# Designing a nanobody against a DUF4864 domain-containing protein

Target, a DUF4864 domain-containing protein from Alphaproteobacteria: MQKINSFLKYSLIILFLSFKVEASVLSDKDEGDIINVVKLQLEAFQQDDFETAYSFASPIIKQIFKNADEFKRMVKSGYQAVYRPKSVNFGPVELIDGVPVLIVYLVDPDGIFVTATYTMQKQDNGEWLINGCILNKAVSDEI

Starting nanobody, numbered sequentially along the chain: QVQLQESGGGLVQAGGSLRLSCAASGNTLYIAEMGWYRQAPGKEREFVAAIFPGDITEYADSVKGRFTISRDNAKNTVYLQMNSLKPEDTAVYYCASIYYDYWGQGTQVTVSS

Predicted structure:
Amino acid sequence: MQKINSFLKYSLIILFLSFKVEASVLSDKDEGDIINVVKLQLEAFQQDDFETAYSFASPIIKQIFKNADEFKRMVKSGYQAVYRPKSVNFGPVELIDGVPVLIVYLVDPDGIFVTATYTMQKQDNGEWLINGCILNKAVSDEI
Amino acid sequence: QVQLQESGGGLVQAGGSLRLSCAASGNTLYIAEMGWYRQAPGKEREFVAAIFPGDITEYADSVKGRFTISRDNAKNTVYLQMNSLKPEDTAVYYCASIYYDYWGQGTQVTVSS
């Protein structure tokens, strides 16, 4: 009788531990939602809809840029490859140091290959927002 | 393995200067988009300065013209030069990787009147 009850306790503990440990994997839904958020921001830039584009920025960005007009100035001055890409190809979503990262392959307005690497943050309400975007131009070795 | 290490805080008289440093260990992407924030006792954390790719900088109005953010990619380090310090600049100063939303432990800055 006592040993059966102890076995049941250990089974429940194992179940809870397994549930708590497996939380680090992105689902297919998460990957789709992440891609869609970045896609919608890229589309908003095409329409010069900076209110919509700004709405996808995470809270840490919104603490820096208090409104869409300040955000617009930063994007147009430093992020031309995502503002006016000649082509966009979505790459993988990966976890890098526990952070969801989307890789997007772009051609910038000058025809240069650029990799945009987006860091994503899931909000308490389940929405995905953009923390940052780093642009790396393909090295022009002029072979 | 990600760590942001602030240094350079301390006690200084009003009108004085301090230079804060934020050294990032590991990947240089940690400093590509970096910010400084501060929190005074009983207040919410507030934005101070940020630096982005292409050396684009942003400052809070309260520090503009007195504070300068800069970066040394070879040392994987971001700096905050604070000049003409005022008692209202007294706070714990945090560096943050905006790109990763990672935060340092903070360094105390105290400006005596």
């Amino acid at each position: 009788m006592q040993k059966i009850n102890s076995f049941l306790k250990y089974s429940l503990i194992i179940l809870f531990l397994s549930f708590k440990v497996e939380a680090s994997v992105l689902s297919d839904k998460d990957e789709g939602d992440i891609i869609n958020v970045v896609k919608l921001q890229l589309e908003a830039f095409q329409q010069d809809d900076f209110e919509t584009a700004y709405s996808f920025a995470s809270p840490i960005i919104k603490q820096i840029f208090k409104n869409a007009d300040e955000f617009k100035r930063m994007v147009k001055s430093g992020y031309q490859a995502v503002y006016r890409p000649k082509s966009v190809n979505f790459g993988p979503v990966e976890l890098i140091d526990g952070v969801p990262v989307l890789i997007v392959y772009l051609v910038d307005p000058d025809g240069i290959f650029v990799t945009a690497t987006y860091t994503m943050q899931k909000q308490d309400n389940g929405e995905w927002l953009i923390n940052g975007c780093i642009l790396n131009k393909a090295v022009s070795d002029e072979i | 393995q990600v760590q942001l290490q602030e240094s350079g805080g301390g006690l200084v008289q009003a009108g004085g200067s301090l230079r804060l440093s934020c050294a990032a260990s590991g990947n240089t992407l940690y400093i590509a988009e970096m910010g400084w924030y501060r929190q005074a006792p009983g207040k919410e954390r507030e934005f101070v300065a940020a630096i982005f790719p292409g050396d684009i900088t942003e400052y809070a109005d309260s520090v503009k013209g007195r504070f300068t953010i800069s970066r040394d990619n070879a040392k994987n380090t971001v700096y905050l030069q604070m000049n003409s310090l005022k008692p209202e600049d007294t706070a714990v100063y945090y560096c943050a990787s905006i790109y990763y939303d990672y935060w340092g432990q903070g360094t105390q800055v105290t400006v005596s009147s």

All structures and outcomes described here are computed predictions, and none has been tested by experiment.

## 1. A32->L + E33->N

In the nanobody's CDR1, A32 rested on target I134, while E33 hydrogen-bonded to target Y79 and the C133 backbone. The variant was flagged as probably binding more loosely than the starting design, which remained the running best.

L32 still touched I134, but N33 found no stable partner, and binder L29 and Y99 lost contacts too. Asparagine may have been too short to replace glutamate, although crowding by leucine could also have contributed.

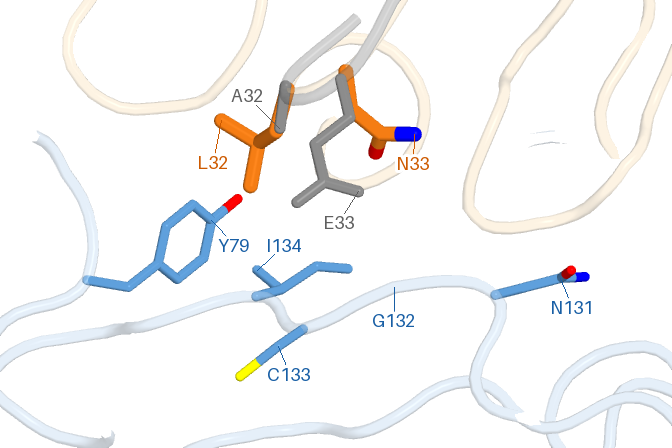
A32->L + E33->N near target Y79, C133 and I134, with old side chains gray, new ones orange and target residues blue. Each close-up shows one of several predicted models, with close polar atoms joined by dashes; the text goes by what most predictions agree on, which may be fewer bonds.

## 2. A50->T + S97->R

A50 in CDR2 packed against target I64, and S97 in CDR3 grazed target I60. When the swaps were modeled, the complex was greatly destabilized, and both were dropped.

The variant could not be placed reliably on the target. Either larger, polar side chain might have fitted poorly beside these isoleucines.

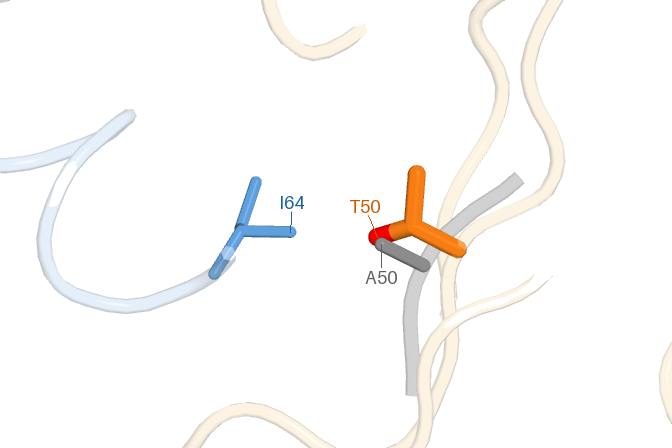
A50->T beside target I64.

## 3. I98->M + Y99->W

In CDR3, I98 lay against target I60, I61 and I64. Binder Y99 covered target T117, T119 and G132 through I134, hydrogen-bonding to T117 and T119. The predicted binding verdict was strongly unfavorable, leaving the running best unchanged.

M98 gained a backbone hydrogen bond to target N131 but lost I61, while W99 kept only part of the packing and neither hydrogen bond. The bulkier indole may have sat badly against these strands, though its effect was not separated from methionine's.

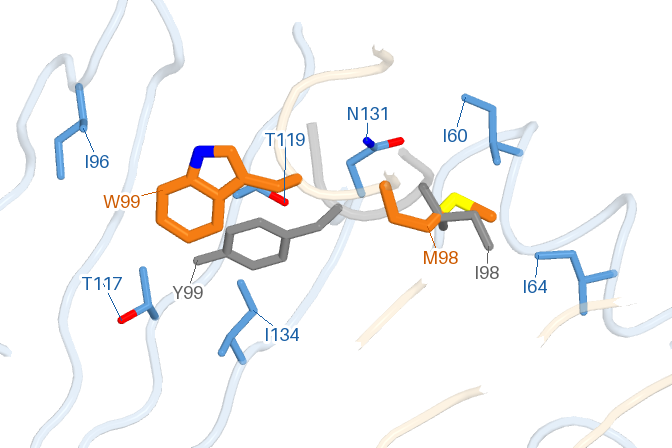
I98->M + Y99->W near target I60, I64, T117, T119 and I134.

## 4. P53->A + Y99->A

P53 in CDR2 only brushed target Y79, whereas binder Y99 spread across the target strands bearing T117, T119 and I134. The variant was predicted to bind far more tightly and became the running best.

A53 packed on target G78 and Y79 and formed a backbone hydrogen bond to Y79, plausibly using the amide hydrogen that proline lacks. A99 retained the backbone bond to T119 and contact with I134. Binder F52 and I56 now reached target Y79 and M74, respectively. The smaller residues may have let the loops settle closer, but neither swap could be credited alone.

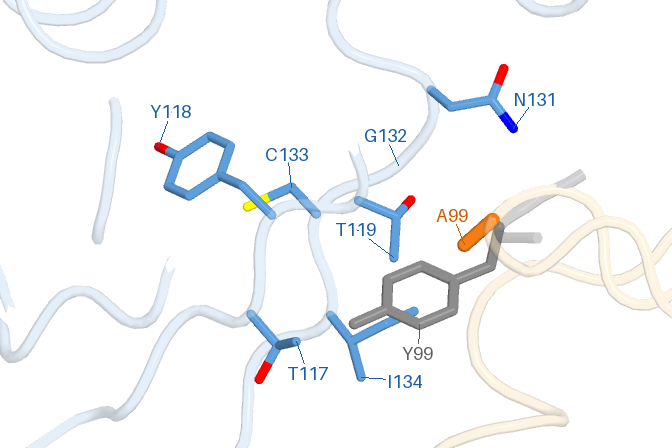
Y99->A near target T117, T119 and N131 through I134.

## 5. L29->I + A50->K

L29 in CDR1 touched target I134 and N136, and binder A50 sat against target I64. Modeling these swaps severely destabilized the complex, so neither was kept.

No trustworthy binding arrangement emerged. Lysine would have put a long, charged chain against a hydrophobic residue. Both variants that enlarged position 50 fared badly, suggesting limited room, although each carried another swap.

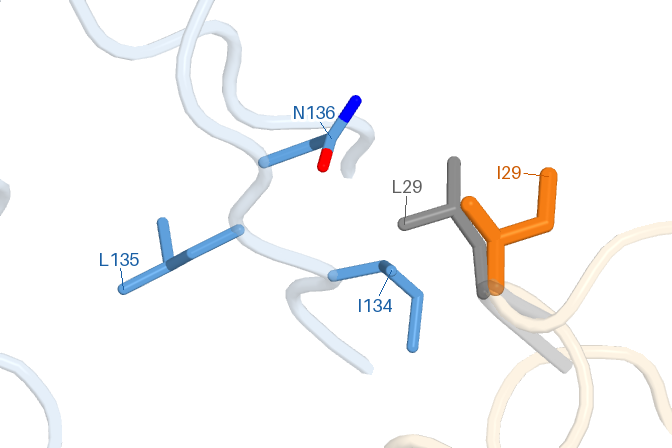
L29->I near target I134, L135 and N136, with the variant laid onto the earlier design's pose.

## 6. I56->V + E58->Q

In CDR2, I56 contacted target M74 and S77. E58 packed on target I64 and F65, close to the like charge of target E70. The computed verdict on binding was favorable, and this variant became the running best.

V56 preserved its contacts. Q58 kept the packing and added hydrogen bonds to E70 and the I64 backbone. Replacing a repelled carboxylate with a neutral hydrogen-bond donor was the likeliest explanation, though valine may have helped.

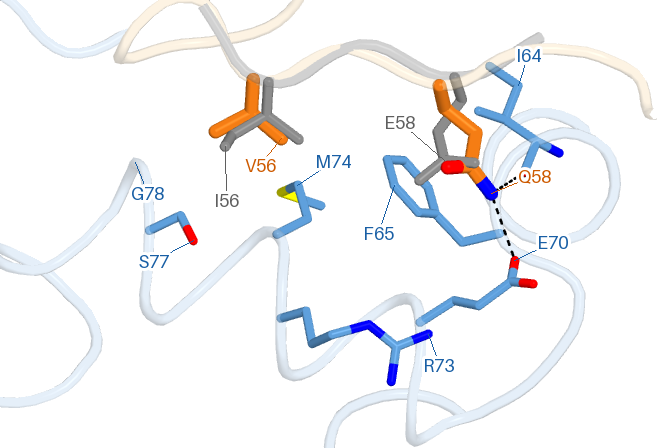
I56->V + E58->Q near target I64, F65, E70, M74 and S77.

## 7. A53->P + A99->Y

These swaps restored the starting residues. Binder A53 had engaged target G78 and Y79, while A99 touched target I134 and made backbone hydrogen bonds to target T119 and N131. Binding was flagged as probably far looser, and the alanines stayed.

Y99 packed broadly and hydrogen-bonded to target Y79, but P53 lost the backbone bond to that residue. Binder E33 lost its bond to target C133, and F52 left target I61 and Y79. Tyrosine's extra contacts apparently could not offset these losses.

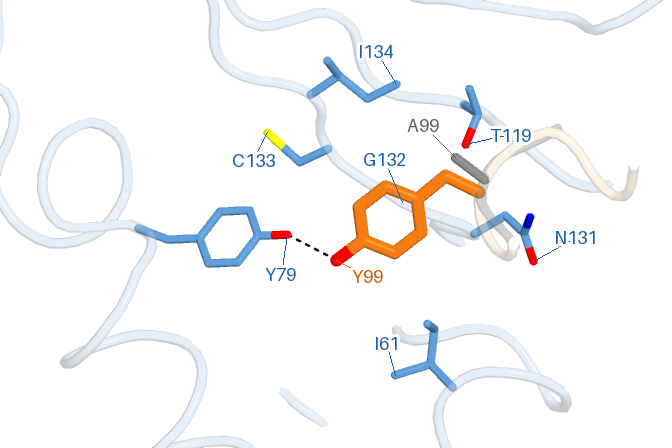
A99->Y near target I61, Y79, T119 and N131 through I134.

## 8. G54->N + D101->N

G54 in CDR2 lay at the edge of target G78, and D101 in CDR3 skimmed target I60. The modeled complex was essentially unaffected, so the running best stood.

N54 hydrogen-bonded to the target's S77 backbone, N101 remained marginal, and binder F52 lost target I61. A hydrogen bond at the rim may gain little because water can satisfy the same groups.

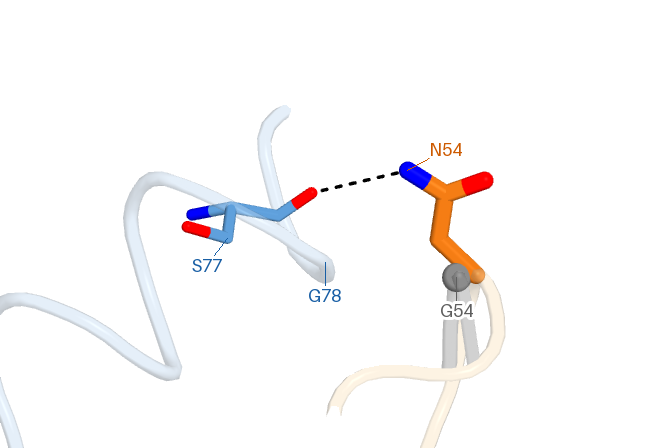
G54->N beside target S77 and G78.

## 9. Y100->L + Y102->K

In CDR3, Y100 packed on target V99, T119 and I134, while Y102 hydrogen-bonded to the target's D97 backbone. The predicted verdict was neutral, and the swaps were not adopted.

L100 retained only V99, and K102 made no salt bridge with nearby D97. That these losses cost so little suggested that neither tyrosine was essential.

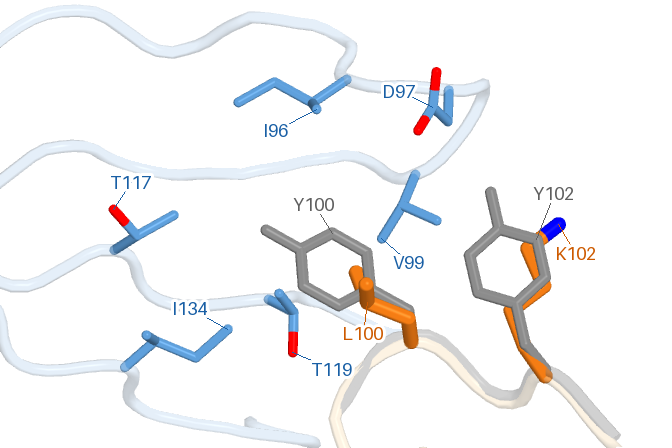
Y100->L + Y102->K near target D97, V99, T119 and I134.

## 10. A32->I + I98->Q

Binder A32 rested on target I134, and I98 packed on target I64 with its backbone hydrogen-bonded to target N131. The variant was expected to bind much more loosely than the running best and was discarded.

Q98 preserved those contacts and added target I60, but I32 scarcely reached I134. Binder F52, A53 and A99 also lost packing. A branched side chain at 32 may have fitted poorly, though glutamine's polarity was another possible cause.

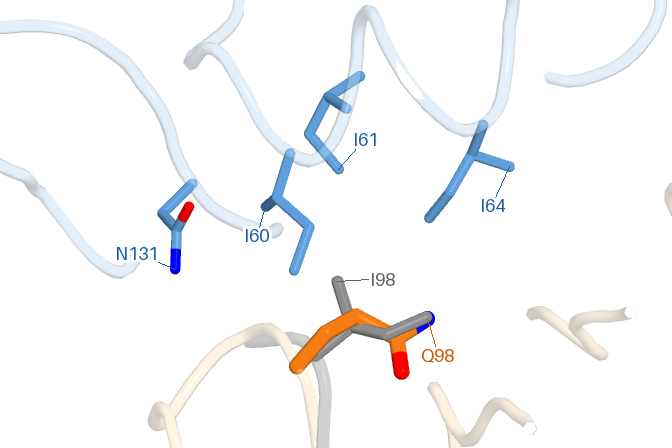
I98->Q near target I60, I61, I64 and N131.

## 11. G54->R + Y100->F

Binder G54 hardly met target G78, while Y100 covered target V99, T119 and I134. When these swaps were modeled, stability was about the same, and the running best was retained.

R54 leaned on G78, F100 added target I96, and binder F52 lost target I61. The hydroxyl at 100 seemed dispensable on this largely nonpolar patch.

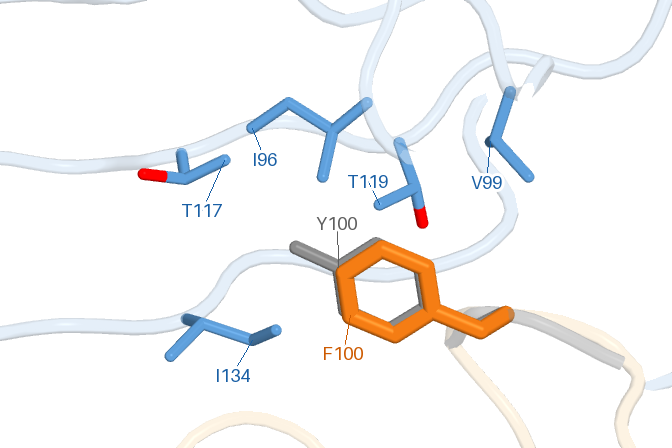
Y100->F near target I96, V99, T119 and I134.

## 12. G54->L + Y102->F

Binder G54 bordered target G78, and Y102 bonded to the target's D97 backbone. The computed binding verdict was neutral, so neither swap was carried forward.

L54 packed on G78, F102 traded the hydrogen bond for packing on D97, and binder F52 again lost target I61. Position 54 had now tolerated polar, charged and hydrophobic residues, as an exposed site might.

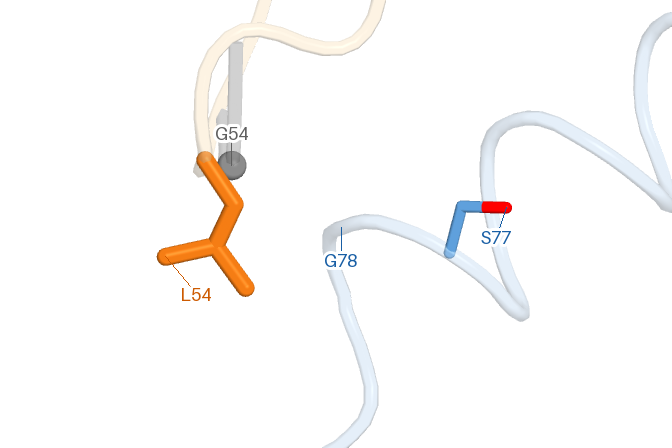
G54->L beside target S77 and G78.

## 13. V56->T + Y102->N

Binder V56 touched target M74 and S77, while Y102 reached the target's D97 backbone. Predicted binding was indistinguishable from that of the running best, which stayed.

T56, similar in shape to valine, kept the packing and hydrogen-bonded to S77. N102 lost contact, and binder D61 formed a salt bridge with target K66. These changes may have been minor or may have canceled out.

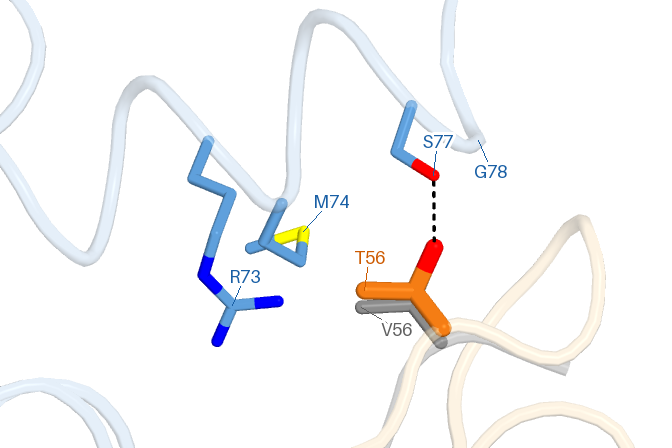
V56->T near target M74 and S77.

## 14. F52->A + Y102->H

F52 in CDR2 spanned target I61, I64, F65 and Y79, and binder Y102 hydrogen-bonded to target D97. The modeled complex was destabilized, and the variant was set aside.

A52 touched only Y79, and H102 had no lasting contact. Since other replacements at 102 had been tolerated, removing the ring from this hydrophobic cluster was the probable cause.

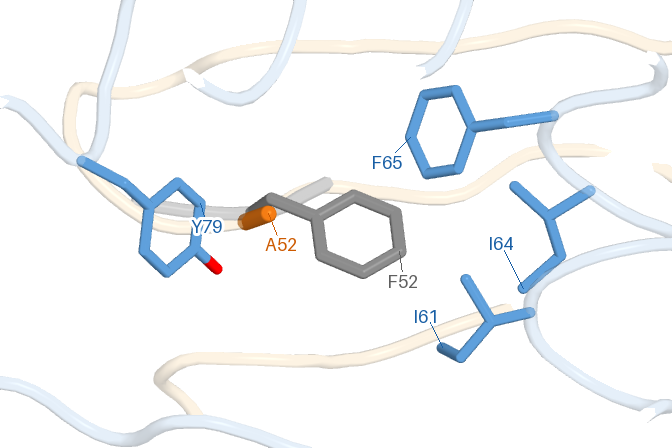
F52->A near target I61, I64, F65 and Y79.

## 15. A53->S + Y102->G

Binder A53 packed on target G78 and Y79, with a backbone hydrogen bond to Y79, while Y102 bonded to target D97. The predicted verdict was unfavorable, and the running best held.

S53 kept Y79 and gained a hydrogen bond to the target's L135 backbone, but lost G78. G102 made no steady contact. Burying a hydroxyl may have been costly, or glycine may have loosened CDR3, and the contacts did not settle which.

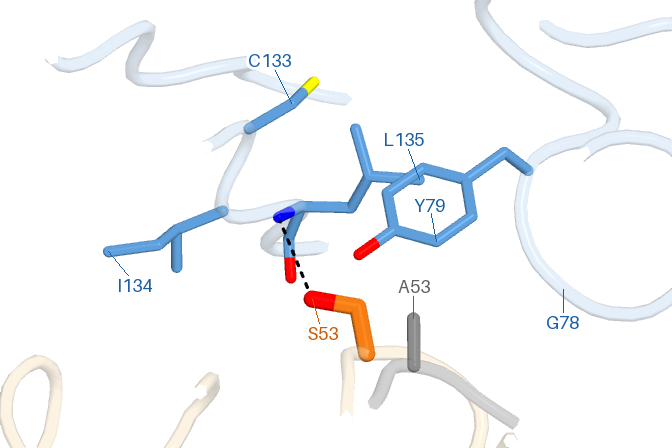
A53->S near target G78, Y79 and L135.

## 16. Q58->H + I98->Q

Binder Q58 packed on target I64 and F65 and hydrogen-bonded to E70 and the I64 backbone. Binder I98 engaged target I64 and N131. Binding was flagged as probably no different from the running best, and the swaps were left out.

H58 reproduced glutamine's hydrogen bonds, and Q98 behaved as in variant 10, with the same packing losses elsewhere. This pointed to A32->I as that variant's main liability, unless histidine compensated here.

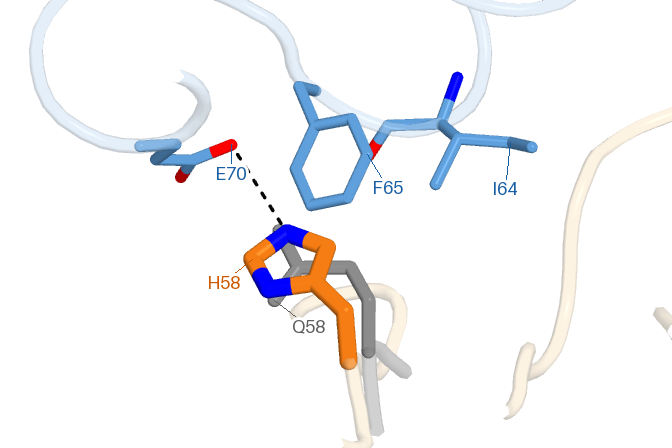
Q58->H near target I64, F65 and E70.

## 17. Y30->F + Y102->I

Y30 in CDR1 and Y102 in CDR3 both hydrogen-bonded to target D97. When the swaps were modeled, the complex was largely unaffected, and the running best remained.

F30 only grazed D97, and I102 had no stable contact. Bonds to this loop residue apparently contributed little.

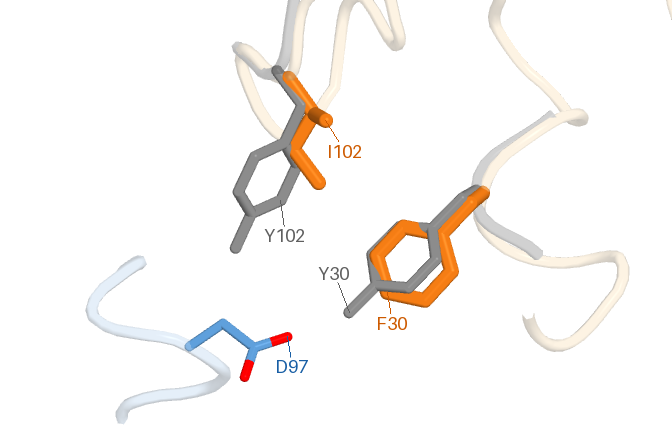
Y30->F + Y102->I near target D97.

## What the target favored

The overall best was variant 6, carrying P53->A + I56->V + E58->Q + Y99->A. It had a confidently modeled interface and was predicted to bind far better than the start.

Final sequence: QVQLQESGGGLVQAGGSLRLSCAASGNTLYIAEMGWYRQAPGKEREFVAAIFAGDVTQYADSVKGRFTISRDNAKNTVYLQMNSLKPEDTAVYYCASIAYDYWGQGTQVTVSS

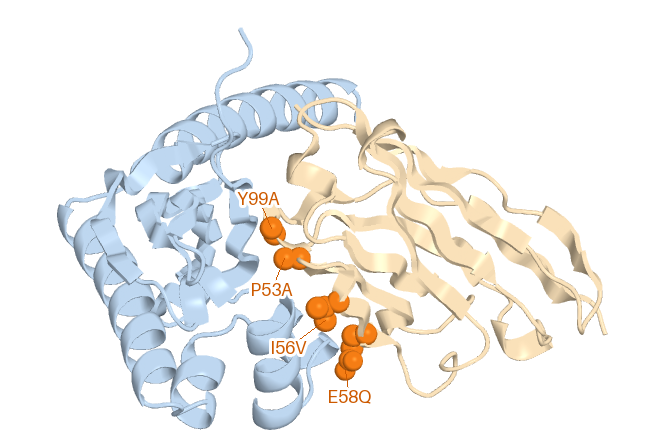
The final complex, with the target pale blue, the binder pale orange and side chains that differ from the start as orange spheres.

The predictions favored hydrophobic cover for the target's I61, I64 and F65, centered on binder F52 and supported by F47, A50 and I98. Beside target E70, they favored a hydrogen-bond donor at binder position 58, glutamine or histidine, over an acid.

Along target Y79 and the strands bearing T119 and N131 through I134, the preferred arrangement paired alanines at binder positions 53 and 99, bonding through their backbones, with E33 reaching Y79 and C133. Binder positions 30, 54, 56, 100, 101 and 102 appeared more forgiving, and added contacts there brought no predicted gain.

The changes to avoid, all inferred from paired swaps, were enlarging binder A32 or A50, shortening E33, removing the F52 ring, and combining proline at 53 with a large aromatic residue at 99.